# Fitting a helical minibinder to a DUF5640 domain

How do you bind a surface that mixes greasy side chains with charged ones? The target, a DUF5640 domain-containing protein from Planococcaceae, presented that problem on its β-strands and loops, where aromatics and methionines lay alongside acids and bases. Covering nonpolar groups is generally favorable, but taking water from a charge is costly unless it gains a partner.

Target sequence: MKWMRVLPIVLLTFLLAACGDSQLNLEGEWDANGSDGVAGSFDFKNNDLLTMDFGAMKFSYEWEVKGNQLHIVDKKDGEVKRDYFYEIEQHDKENITLYELDEDGKRVEGATIKLSK

Starting 68-residue binder: SLEEIEEEAEEIVEEYEEEIEELVDEYIKENGLPPTALLRLYMVEMVKPALYQILMFIALQEQAQNNQ

Predicted complex (target, then binder):
Amino acid sequence: MKWMRVLPIVLLTFLLAACGDSQLNLEGEWDANGSDGVAGSFDFKNNDLLTMDFGAMKFSYEWEVKGNQLHIVDKKDGEVKRDYFYEIEQHDKENITLYELDEDGKRVEGATIKLSK
Amino acid sequence: SLEEIEEEAEEIVEEYEEEIEELVDEYIKENGLPPTALLRLYMVEMVKPALYQILMFIALQEQAQNNQ
């Protein structure tokens, strides 16, 4: 019975290690700089709302993270109008690069967004 | 009423959104701009309120003429 009590601790440690290594915390406001020259402020709110602020223009989309992928969704009446997928590379707590993904899940060459705090 | 005009303008912008996307894609291609999702999204979202304002202007002009 003693080893059965160690198993939950080991499993929990393994889960924390996996989440910790990929502990993606996009929440909050980031300075966003796209490889295309578009720059602004992205605010990832914990109610699934992403606000993109470009100064004169400000837009909101739904967002979610699954694994190391960011999914940004524009819905109308519960139907997806447009969506975009990015692969997330976290360099540190204050620096992330988003790599645009194509339909096959491959990075689009030269299409990135750098997020910094 | 103003509310009805606003709702109609929003519906028209939505009806033409696919055409707006096509025009944006063509502009990006013809001007050698980076064909990224972010630039496309930025440009589409810039055009939509401009179209809305044009539609509002037209509808309010028609309402003013009918009230003469």

All structures and binding effects here were computed, not measured. Each design was compared with the baseline, meaning the best design up to that point.

## 1. Leu39→Trp and Tyr42→Leu

This pair probably impaired binding, going by the prediction. In binder helix 2, Leu39 had packed against target Asp36 and Val38, with a backbone hydrogen bond to Asp36; Trp39 kept only Val38. Leu42 retained the tyrosine's contacts and added target Phe59, but binder Glu45 lost its hydrogen bond to target Tyr61. Either missing bond could have mattered. The baseline stood.

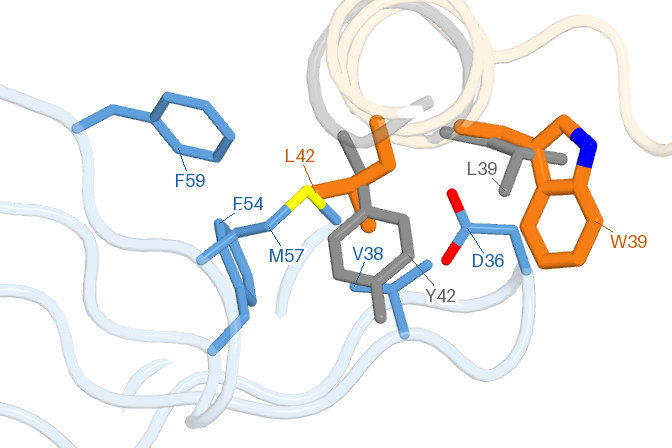
Leu39→Trp and Tyr42→Leu near target Asp36, Val38 and Phe54, with old side chains gray, new ones orange and target residues blue. Here and below, any dashes link polar atoms that lie close in one sampled model; only those that persist from model to model count as bonds in the text.

## 2. Val44→Leu

Note on Val44→Leu: predicted binding stayed put. This helix 2 valine had only grazed target Arg82. The longer leucine packed against it, but binder Glu45 lost its salt bridge to that arginine, perhaps an even trade. Valine stayed.

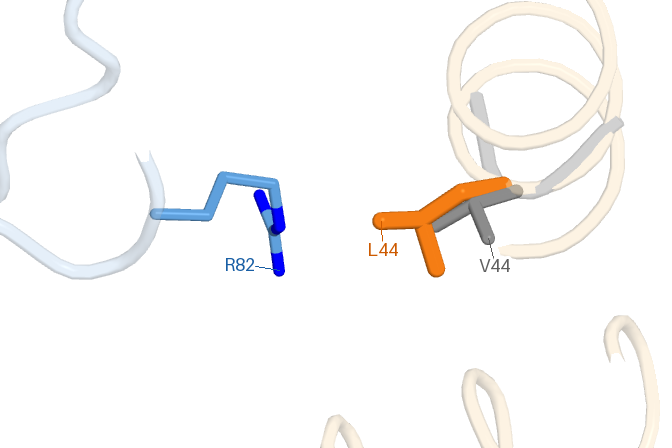
Val44→Leu beside target Arg82.

## 3. Glu21→Asp and Leu41→Phe

I'd call this pair a heavy loser for predicted binding, and it was dropped. Glu21 in helix 1 had formed a salt bridge with target Arg82, while Leu41 in helix 2 had rested on target Tyr61 and Tyr84. The new binder could not be placed reliably. A shorter acid may have fallen short, or a rigid ring may have crowded the tyrosines.

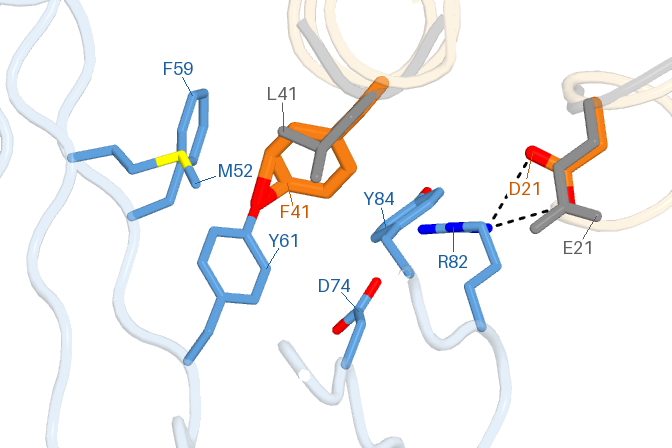
Glu21→Asp and Leu41→Phe with target Tyr61, Arg82 and Tyr84.

## 4. Pro49→Thr

Pro49→Thr strengthened predicted binding and became the baseline. Proline had made no consistent target contact, and threonine only brushed target Met57 and Phe59. That seemed too little to explain the gain. Proline lacks a backbone NH, so replacing it may have regularized helix 2.

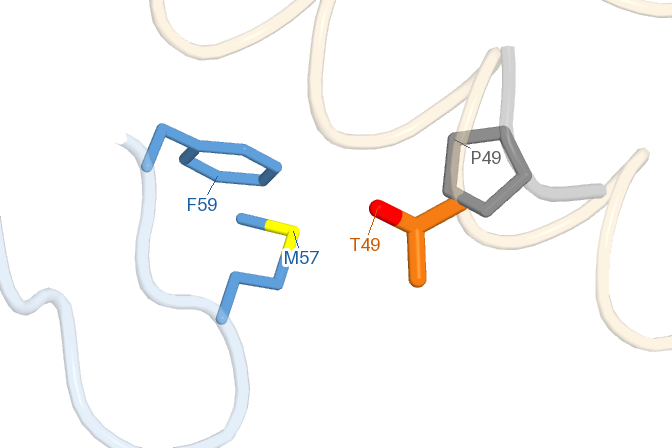
Pro49→Thr near target Met57 and Phe59.

## 5. Glu45→Thr

The computed verdict on Glu45→Thr was sharply reduced binding. From helix 2, glutamate had packed on target Phe59, hydrogen-bonded to Tyr61 and paired with Arg82, despite lying near the like-charged Asp74. Threonine kept only Phe59, presumably being too short to reach the polar partners. Glutamate stayed.

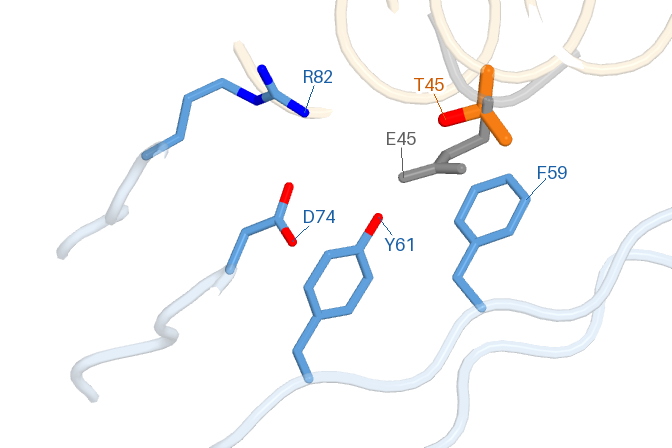
Glu45→Thr among target Phe59, Tyr61, Asp74 and Arg82.

## 6. Glu14→Lys and Leu41→Pro

These substitutions probably impaired binding severely, with the model finding no dependable arrangement, and were discarded. Glu14 in helix 1 had paired with target Lys76, so lysine there invited repulsion. Leu41 had covered target Met52, Tyr61 and Tyr84, and proline would offer less surface while straining the helix. Either could have been responsible.

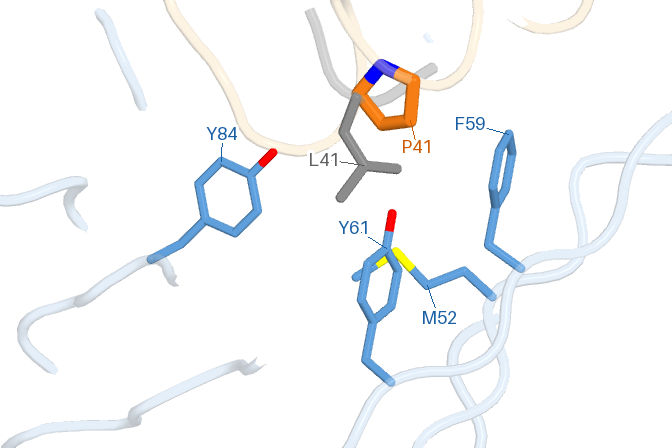
Leu41→Pro with target Met52, Phe59, Tyr61 and Tyr84.

## 7. Leu38→Phe and Thr49→Ser

Note on this pair: computed binding held level, so neither was kept. Near the start of helix 2, Leu38 had touched target Val38 and Ile113. Phenylalanine also reached target Gly34, Asp36, Phe42 and Phe54. Serine, lacking threonine's methyl, still grazed target Met57 but no longer Phe59. A gain and a loss may have cancelled, or both were minor.

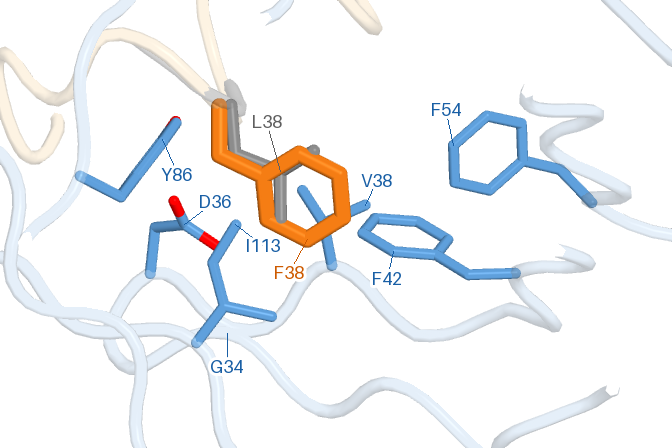
Leu38→Phe among target Val38, Phe42, Phe54 and Ile113.

## 8. Pro34→Asn and Glu45→Leu

I'd call this combination a major loser for modelled binding. Pro34, in the binder's connecting loop, had leaned on target Asp36; asparagine made no lasting contact. Leu45 packed on target Phe54 and Phe59 but could not bond to Tyr61 or Arg82. Binder Glu14 and Glu17 each lost a salt bridge too. The result echoed design 5, although the loop change may have contributed. Both were dropped.

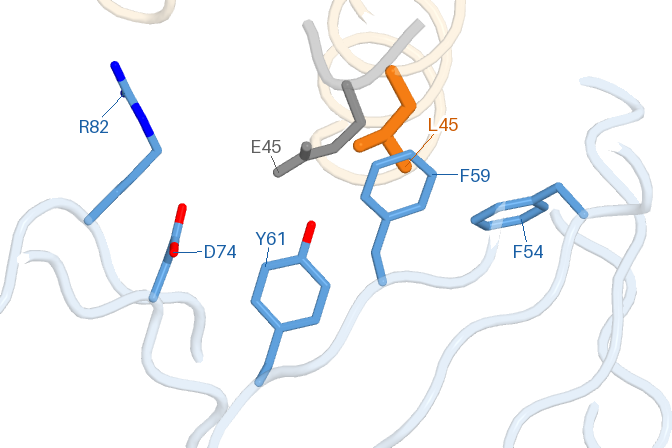
Glu45→Leu with target Phe54, Phe59, Tyr61 and Arg82.

## 9. Glu17→Asp and Leu38→Phe

Together, these strengthened predicted binding and were carried forward. Phe38 repeated the broad packing of design 7. In helix 1, the shorter Asp17 kept glutamate's salt bridges to target Lys81 and Arg82 without its close approach to Asp74. Better packing and less repulsion were both plausible, and neither was isolated. The gain came despite losing the bridges from binder Glu14 to target Lys76 and from binder Glu45 to target Arg82.

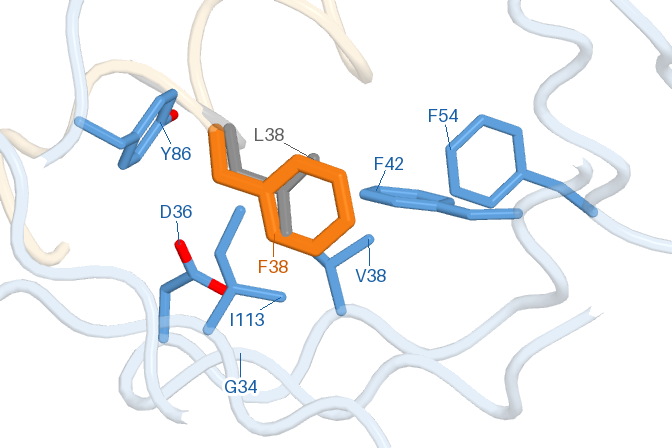
Leu38→Phe with target Gly34, Asp36, Phe42 and Phe54.

## 10. Leu39→Met

The verdict on Leu39→Met was unchanged predicted binding, and leucine stayed. Methionine preserved the packing on target Asp36 and Val38 and the backbone hydrogen bond to Asp36, as might suit a flexible side chain of similar size. Binder Asp17 lost its bridge to target Lys81 at no evident cost.

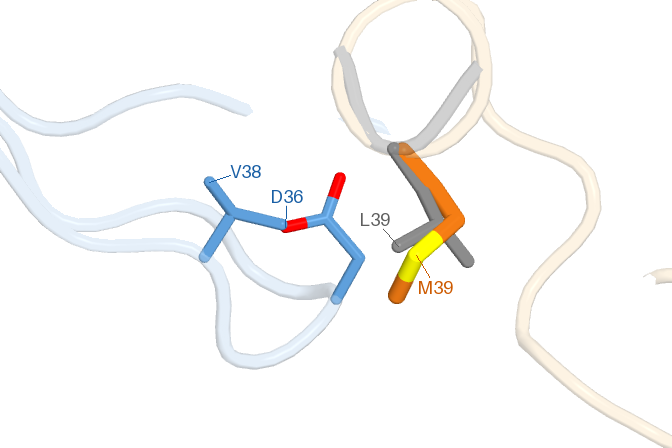
Leu39→Met beside target Asp36 and Val38.

## 11. Phe38→Gln

By the prediction, Phe38→Gln probably impaired binding drastically. The ring had lain among target Val38, Phe42, Phe54 and Ile113, and with glutamine no trustworthy binding mode emerged. This largely nonpolar patch likely offered an amide little in return for shedding water. Phenylalanine remained.

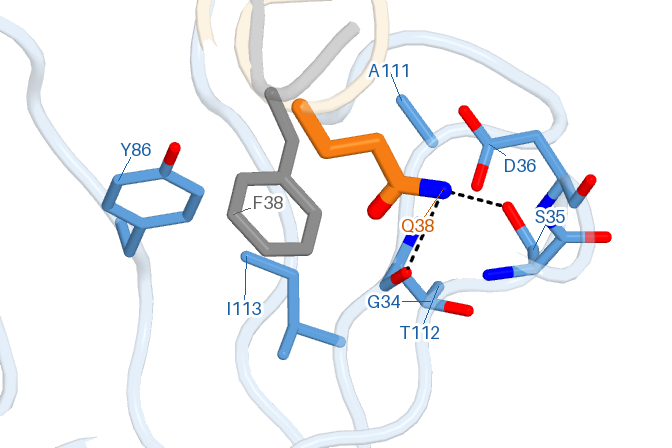
Phe38→Gln near target Gly34, Asp36 and Ile113.

## 12. Gln61→Arg and Gln68→Asn

Note on these two: predicted binding barely moved, and neither was adopted. Position 61, late in helix 2, and position 68, at the binder's C-terminus, made no regular target contact before or after, which likely explained the indifference.

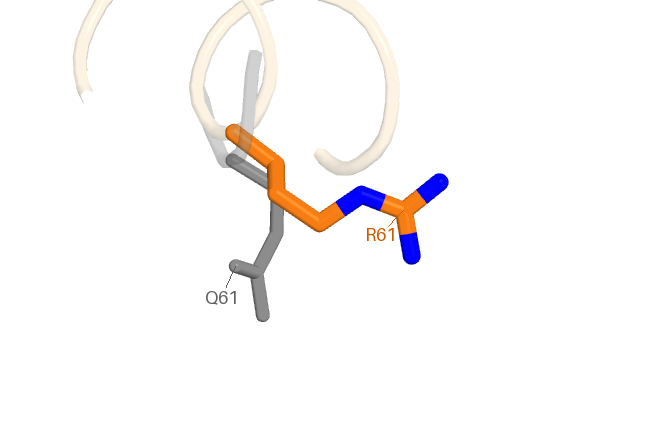
Gln61→Arg, with no target residue close enough to draw.

## 13. Glu45→Tyr

I'd call Glu45→Tyr a big loser for predicted binding. Tyrosine packed on target Phe54, Met57 and Phe59 and hydrogen-bonded to the backbone of Ala56 and Met57. However, it gave up glutamate's bond to target Tyr61, and binder Asp17 lost its bridge to target Arg82. The new contacts apparently could not replace the old ones, so glutamate stayed.

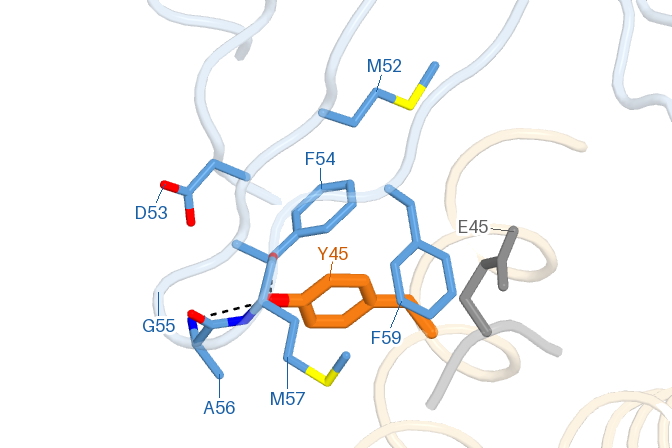
Glu45→Tyr near target Phe54, Ala56, Met57 and Phe59.

## 14. Glu10→Gln and Tyr16→His

This pair left computed binding essentially unchanged and was not kept. Neither helix 1 position engaged the target steadily with either residue, so removing a charge and swapping a ring presumably altered little at the interface.

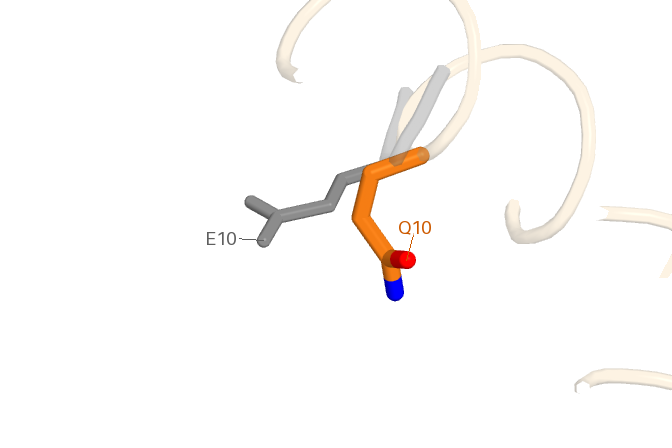
Glu10→Gln, with no target residue within drawing range.

## 15. Glu14→Asp and Leu39→Met

The modelled verdict was unchanged binding, and the baseline stood. Asp14 still packed on target Lys76, and its salt bridge moved there from Lys81, suggesting that either lysine could serve. Met39 again reproduced leucine's contacts.

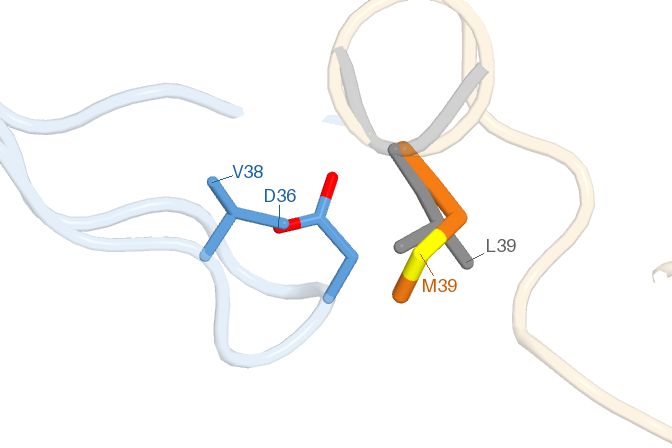
Leu39→Met with target Asp36 and Val38.

## 16. Leu39→Met and Gln61→Arg

This combination probably made no difference to binding in the model, and was set aside. As in designs 10 and 12, Met39 held on to target Asp36 and Val38, while Arg61 found no stable partner.

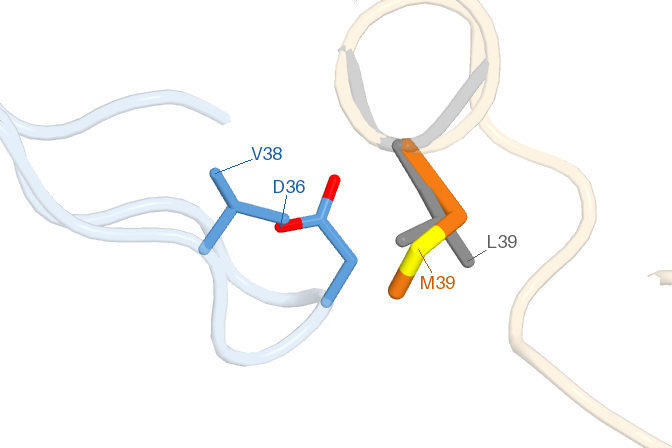
Leu39→Met next to target Asp36 and Val38.

## 17. Glu14→Trp and Val44→Ile

Note on this pair: predicted binding went up, making it the baseline. Trp14 gave up glutamate's salt bridge but packed on both target Lys76 and Lys81, whose long aliphatic stems can suit an indole ring. Binder Glu11 gained a bridge to Lys76, though it also neared target Asp77. Ile44 packed on target Arg82, which valine had only skimmed. Similar packing by leucine had been neutral in design 2, hinting at a role for tryptophan, but neither substitution was tested alone.

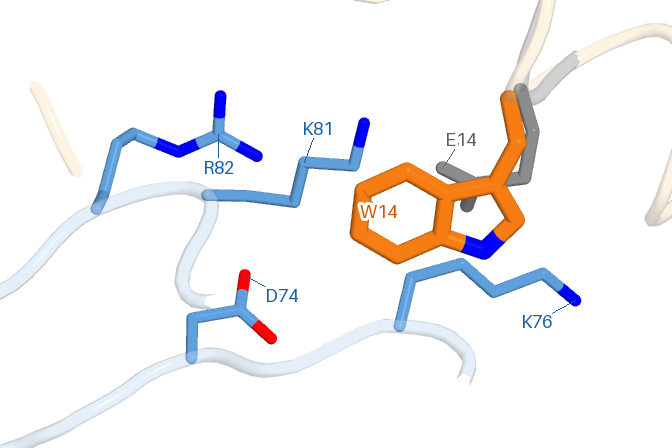
Glu14→Trp with target Asp74, Lys76, Lys81 and Arg82.

## 18. Phe38→Leu and Ile44→Glu

I'd call these a severe loser for predicted binding, and both were rejected. Leu38 retained only target Val38 and Ile113 from the ring's contacts. Glu44 replaced packing on target Arg82 with a salt bridge, but the binder shifted, and its Thr49 left target Met57. Reduced packing or an extra acid beside binder Glu45 could each have contributed.

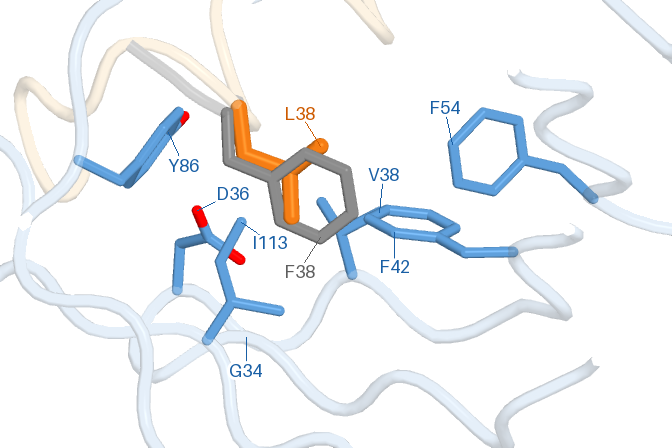
Phe38→Leu among target Val38, Phe42, Phe54 and Ile113.

## What this target wants from a binder

Design 17 was the best overall, with a confidently modelled interface and far better predicted binding than the start. It carried Glu14→Trp, Glu17→Asp, Leu38→Phe, Val44→Ile and Pro49→Thr.

Final sequence: SLEEIEEEAEEIVWEYDEEIEELVDEYIKENGLPPTAFLRLYMIEMVKTALYQILMFIALQEQAQNNQ

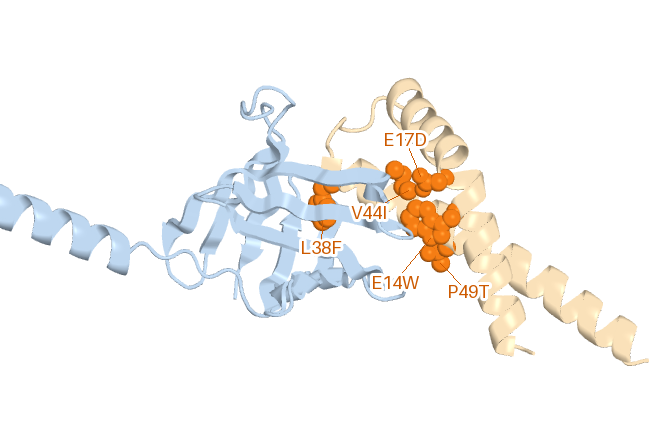
The final complex, with the target pale blue, the binder pale orange and substituted side chains as orange spheres.

The predictions favored a nonpolar face on binder helix 2: Phe38 in the patch around target Phe42 and Ile113, Leu41 against the target's tyrosines, and Tyr42 on target Phe54 and Met57. Position 39 accepted leucine or methionine, and threonine was preferred to proline at 49.

They also favored Glu45 within that face. Every replacement lost the hydrogen bond to target Tyr61 and fared far worse, whereas the bridge from Glu45 to target Arg82 appeared dispensable. Along the target's basic residues, the preferred combination had acids at binder positions 11, 17 and 21, with Trp14 and Ile44 providing packing.

The predictions argued against glutamine at 38 and against trading Glu45 for more packing. Trp39, Phe41, Pro41 and Glu44 also merit caution, although each was tried only alongside another substitution.